Q: A tyrosine sits midway along a target strand that this nanobody meets. What are the two proteins?

The target is 8-oxo-dGTP diphosphatase from Alphaproteobacteria: MKVVAAILVYKEKILAFKRPFSSSNKHLSSKYEFPGGKIKNNELAIHAIRRELNEELEIDIENFKKYYETTFNYPEFKVDLTFYVSKIENLNFNLNAHTEYKLMTIKNLKNLDWLEADYEIIKHLEENGIDEYLS

The starting nanobody is: QVQLVESGGGLVQPGGSLRLSCAASGSSWRVNAMGWYRQAPGEQRESVASMLDDGRTRYADSVKGRFTISRDNAKNTVALQMNSLKPEDTAVYYCHANFIGEEIMIRYWGQGTQVTVSS

The predicted pose of the binder on its target:
Amino acid sequence: MKVVAAILVYKEKILAFKRPFSSSNKHLSSKYEFPGGKIKNNELAIHAIRRELNEELEIDIENFKKYYETTFNYPEFKVDLTFYVSKIENLNFNLNAHTEYKLMTIKNLKNLDWLEADYEIIKHLEENGIDEYLS
Amino acid sequence: QVQLVESGGGLVQPGGSLRLSCAASGSSWRVNAMGWYRQAPGEQRESVASMLDDGRTRYADSVKGRFTISRDNAKNTVALQMNSLKPEDTAVYYCHANFIGEEIMIRYWGQGTQVTVSS
């Protein structure tokens, strides 16, 4: 399974998005994540992240930089994750999939309750920063 | 405490019209986005229409040309004019509003209003 996600940056802070409550999917319920989703068959990764942000946030972002790639192993399958970075100039968007977002400094990201698959990218951000991807 | 109060639902014949209204109250935070989603029995929730405080709108493809969203930013109210209604528009319609603070945005939901399109 191939998944894309976006690290959105506003005024040097990272947006972390909270998933809705789910009684049926407790491992996902009310966890923080970066917005994104599965790449469809015959879809380019860059088109997938643009589509997912349009669906989830009602914004159209064209300028992404590939930041980090990793693999997360679930018991039944593996997920190949590609993280893109984009700097945004305003917070003028909707929340169609999430119940809230928070603006976070990199140092504070670890204080949120992230999806299990996302702790690697949080550690990577803490160790490496993101500034070279914001120009 | 934030409250979203919906009104305007009901029973209407195919081809008819309804106007939904929603008011958001209970916070001094700016309301960034307001909109409507709907859920029919056994289906997942779908976004119907939304409007940002800068006036940008978005509509689901299934309602474009038939539904019109409007809002009054000073009163934090949003309305959905639904024309040329079809049986497939039958659903519970929920108002939502996104409140934006200094470092957080939180989405709130109304309790919903039933729209039924049936002869």

A: That residue is the target's Tyr101, and the binder's CDR3 pairs with its strand. CDR2 faces the target loops bearing Glu58 and Asn92. Numbering runs sequentially along each chain. All structures and effects here come from a prediction model, and real binding may differ.

Q: What happens with tyrosine in place of the binder's Ala33 and serine in place of His96?

A: The pair is predicted to be very harmful. Both original residues graze the target's Asn94, and Ala33 also brushes Phe93. The variant has no reliable placement. Tyrosine may crowd this spot, but the two effects cannot be separated.

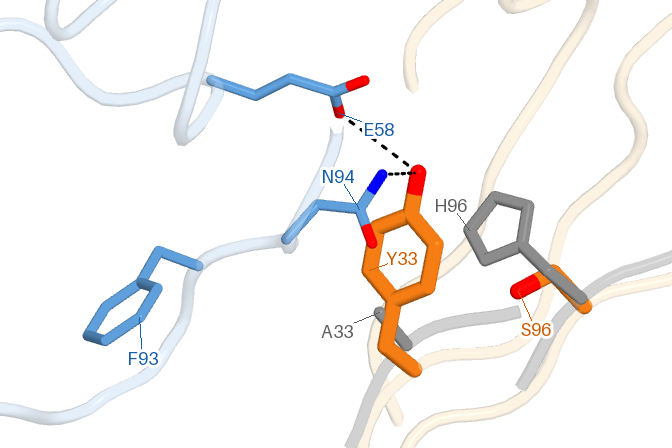
Ala33 to tyrosine and His96 to serine near target Phe93 and Asn94, with old side chains gray, new ones orange and target residues blue. Throughout, dashed lines are the polar contacts of just the one model drawn; some don't hold up in repeat predictions, and the text doesn't count them.

Q: And valine in place of Met105, in CDR3?

A: This is predicted to be helpful and becomes the baseline. Valine keeps methionine's backbone hydrogen bond and packing with target Tyr101, though it no longer reaches Leu95. Binder Asn98 now lies against Leu95, while binder Glu103 loses its salt bridge to target Lys13. Valine's branched shape favors strands, which may steady the pairing.

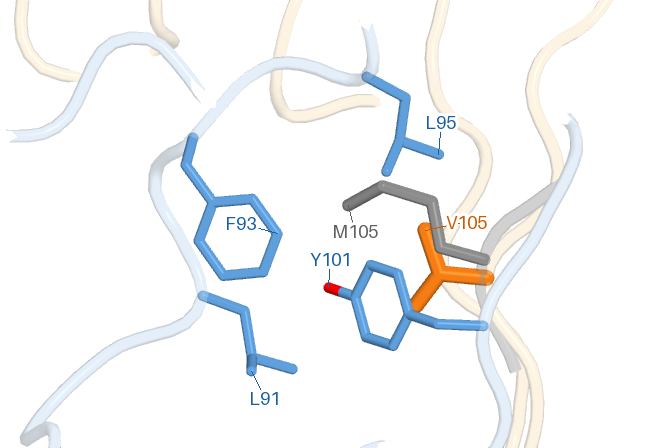
Met105 to valine, with target Leu95 and Tyr101.

Q: Tyrosine in place of Arg56, in CDR2?

A: The prediction is strongly harmful. Arginine hydrogen-bonds to the backbone of target Asn92, and with tyrosine the model cannot settle on a complex. A rigid ring probably cannot copy that long, flexible donor.

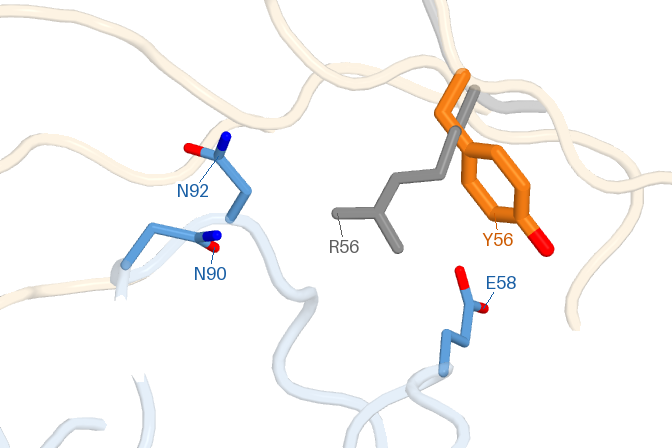
Arg56 to tyrosine, with target Glu58 and Asn92.

Q: What about glutamine in place of Ile106?

A: It too is predicted to be very harmful. Isoleucine rests against target Glu100, whereas glutamine leaves the binding arrangement uncertain. Losing a branched, nonpolar residue may loosen the CDR3 strand.

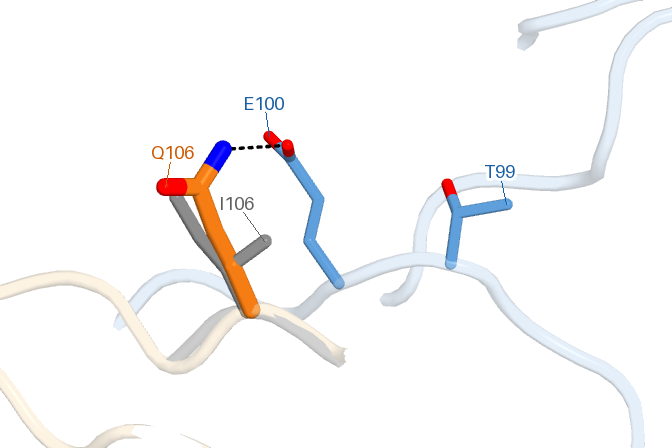
Ile106 to glutamine, with target Thr99 and Glu100.

Q: Aspartate in place of Glu103?

A: That step is predicted to be helpful, and it is kept. The backbone bond to target Leu103 persists, and the salt bridge to Lys13 returns. The shorter acid seems to position its charge better. CDR2 also gains hydrogen bonds to target Asn92 and Asn54.

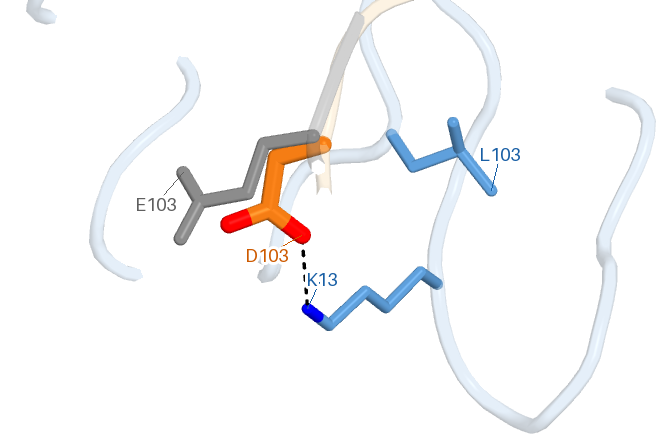
Glu103 to aspartate, with target Lys13 and Leu103.

Q: Leucine in place of Asp54, with serine in place of Asn98?

A: Together they are predicted to be severely harmful. Asp54 hydrogen-bonds to target Asn92, while Asn98 bonds to the Phe93 backbone and touches Leu95. No dependable complex emerges. Leucine's side chain cannot hydrogen-bond and serine has less reach, so either could be responsible.

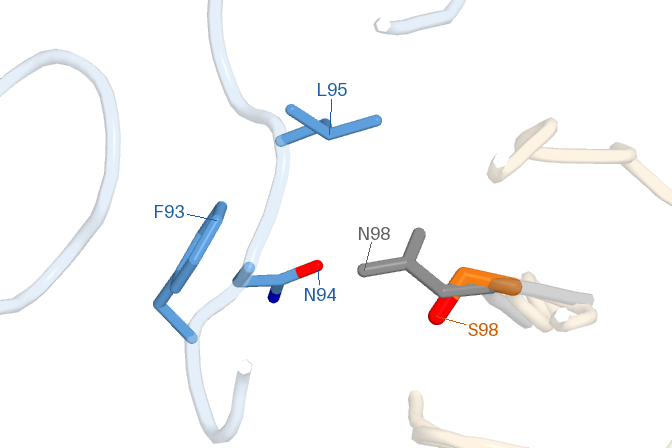
Asn98 to serine, with target Phe93, Asn94 and Leu95.

Q: Lysine in place of Arg58, plus asparagine in place of Ile104?

A: A strongly harmful effect is predicted. Arg58 hydrogen-bonds to target Asn54 and leans on Glu58, and Ile104 lies against target Glu100 and Lys102. The variant's position is unresolved. Lysine offers fewer hydrogen-bond donors and asparagine less nonpolar surface, but neither is tested alone.

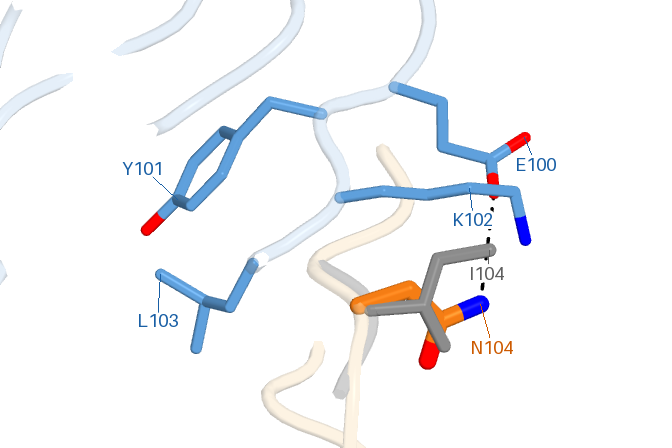
Ile104 to asparagine, with target Glu100 and Lys102.

Q: How does proline in place of Arg107 fare?

A: It is predicted to be very harmful. Arginine bonds to the backbone of target Leu95, rests against that residue, and pairs backbone to backbone with Thr99. Proline lacks both the long side chain and the backbone NH, which likely explains why no convincing complex forms.

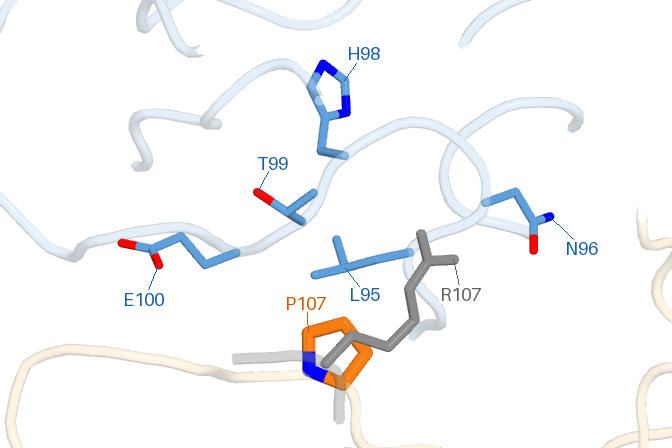
Arg107 to proline, with target Leu95 and Thr99.

Q: Tyrosine in place of His96, and lysine in place of Arg107?

A: This combination is predicted to be helpful and carries forward. Where histidine only skims target Asn94, tyrosine lies against it and hydrogen-bonds to it. Lysine preserves arginine's contacts with Leu95 and Thr99. CDR2 loses several contacts with target Asn92, so the fuller grip on Asn94 may be compensating.

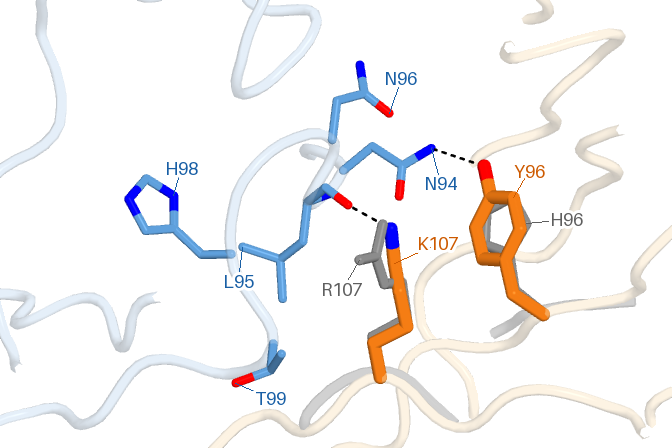
His96 to tyrosine and Arg107 to lysine, with target Asn94, Leu95 and Thr99.

Q: Threonine in place of Tyr96, with isoleucine in place of Asn98?

A: The predicted effect is severely harmful. Both baseline residues hydrogen-bond to target Asn94, and the variant cannot be placed with confidence. Threonine may be too short, or isoleucine's branching near the backbone may fit poorly.

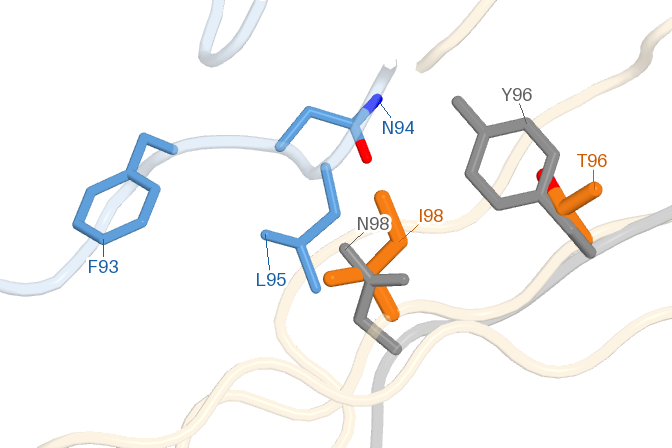
Tyr96 to threonine and Asn98 to isoleucine, overlaid on the earlier design's pose, with target Asn94 and Leu95.

Q: Tyrosine in place of Leu52, and glycine in place of Ile100?

A: These are predicted to be helpful, giving a new baseline. Leucine touches target Phe93 and Asn94. Tyrosine covers Asn92 and Phe93, and its hydroxyl can reach Glu58 for a hydrogen bond. Binder framework residues Tyr37 and Ser47 gain bonds to Asn94 and Glu58, respectively. Binder position 100 has no lasting contact either way, though glycine could affect the loop's shape.

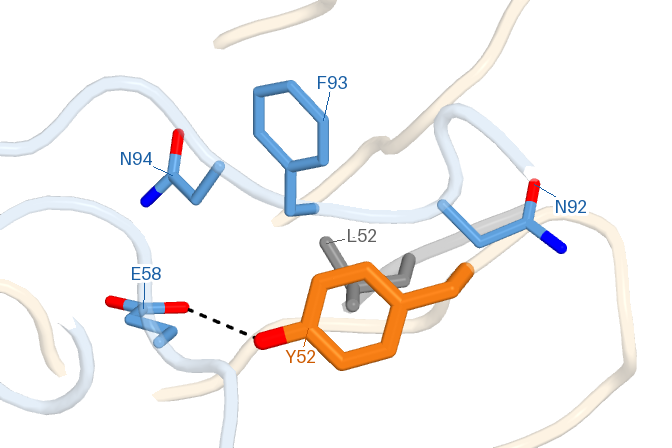
Leu52 to tyrosine, with target Glu58, Asn92 and Phe93.

Q: Leucine in place of Asn98, alongside glutamine in place of Ile104?

A: The step is predicted to be helpful, so both stay. Leucine trades a hydrogen bond to the target's Phe93 backbone for packing against Asn94 and Leu95. Glutamine keeps isoleucine's contact with target Lys102 and adds a hydrogen bond to Glu100. Either may drive the gain, but position 98 evidently need not be polar.

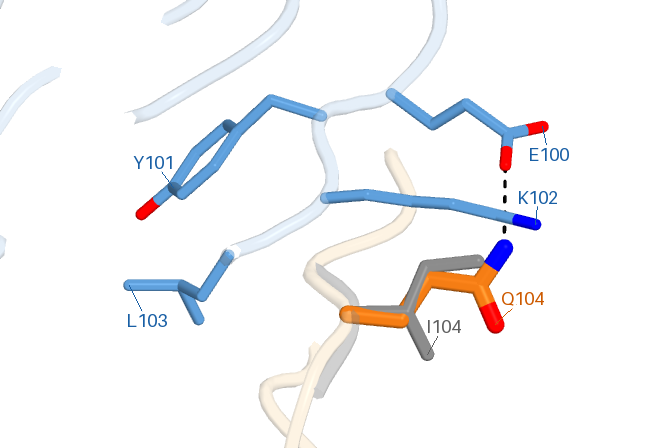
Ile104 to glutamine, with target Glu100 and Lys102.

Q: What of isoleucine in place of Gln104 and methionine in place of Val105?

A: Restoring these is predicted to be harmful. Isoleucine still touches target Lys102 but gives up the Glu100 bond, and binder Leu98 loses contact with Asn94. Methionine meets Tyr101 as valine does, so the contacts leave its share unexplained.

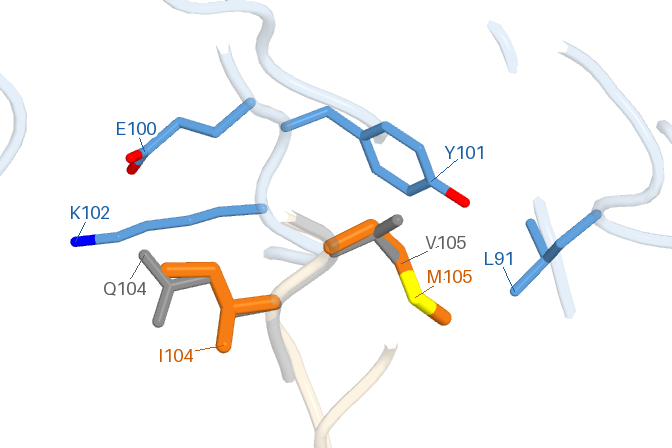
Gln104 to isoleucine and Val105 to methionine, with target Glu100, Tyr101 and Lys102.

Q: Glycine in place of Asp103?

A: This mutation is predicted to be harmful. The backbone bond to target Leu103 survives, but the Lys13 salt bridge disappears, as does a bond from binder Arg58 to target Asn54. The charge appears to add something beyond strand pairing.

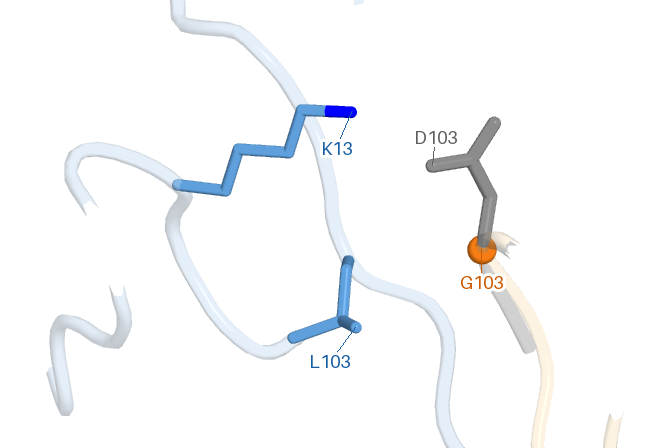
Asp103 to glycine, with target Lys13 and Leu103.

Q: Leucine in place of Tyr52, with isoleucine in place of Gln104?

A: Harmful is the prediction here. Leucine returns to target Phe93 and Asn94 without bonding to Glu58, and isoleucine cannot bond to Glu100. Binder Tyr37 and Ser47 also lose their hydrogen bonds. New bonds elsewhere apparently fail to make up for these losses.

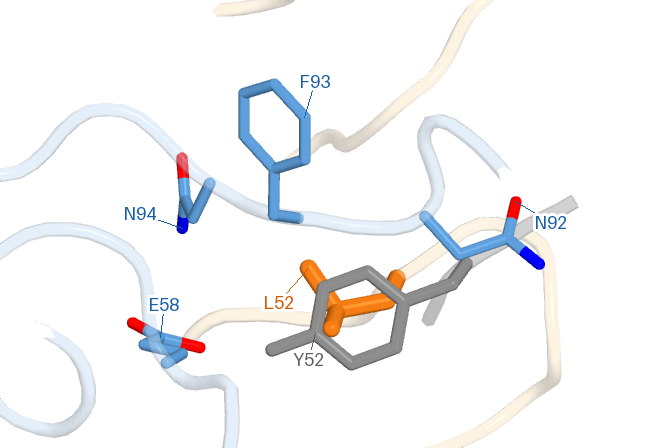
Tyr52 to leucine, with target Glu58, Asn92 and Phe93.

Q: Which design comes out best?

A: The baseline reached on adding Leu98 and Gln104, which also carries Tyr52, Tyr96, Gly100, Asp103, Val105 and Lys107. It is predicted to be far better than the start, with a confidently modelled interface.

Its sequence is: QVQLVESGGGLVQPGGSLRLSCAASGSSWRVNAMGWYRQAPGEQRESVASMYDDGRTRYADSVKGRFTISRDNAKNTVALQMNSLKPEDTAVYYCYALFGGEDQVIKYWGQGTQVTVSS

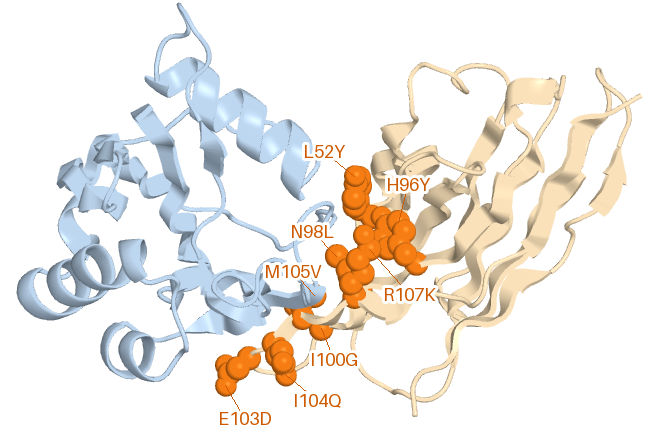
The whole final complex, with the target pale blue, the binder pale orange and the changed side chains as orange spheres.

Q: What does this target want from a binder?

A: The predictions favor a CDR3 strand paired with target Thr99, Tyr101 and Leu103. Along it, they prefer a short acid at binder position 103 facing Lys13, valine at 105, isoleucine at 106 and a long, positive side chain at 107.

Other preferences rest on paired mutations and are less certain: glutamine at 104 reaching target Glu100, tyrosine at 96 and leucine at 98 around Asn94 and Leu95, and tyrosine at 52 spanning Glu58 and Phe93. In CDR2, the favored designs keep Asp54 and Arg56 bonding to target Asn92, and Arg58 to Asn54.

The predictions argue against proline at 107, glutamine at 106, tyrosine at 56 and glycine at 103. They also suggest caution with bulk at 33 or short side chains at 96.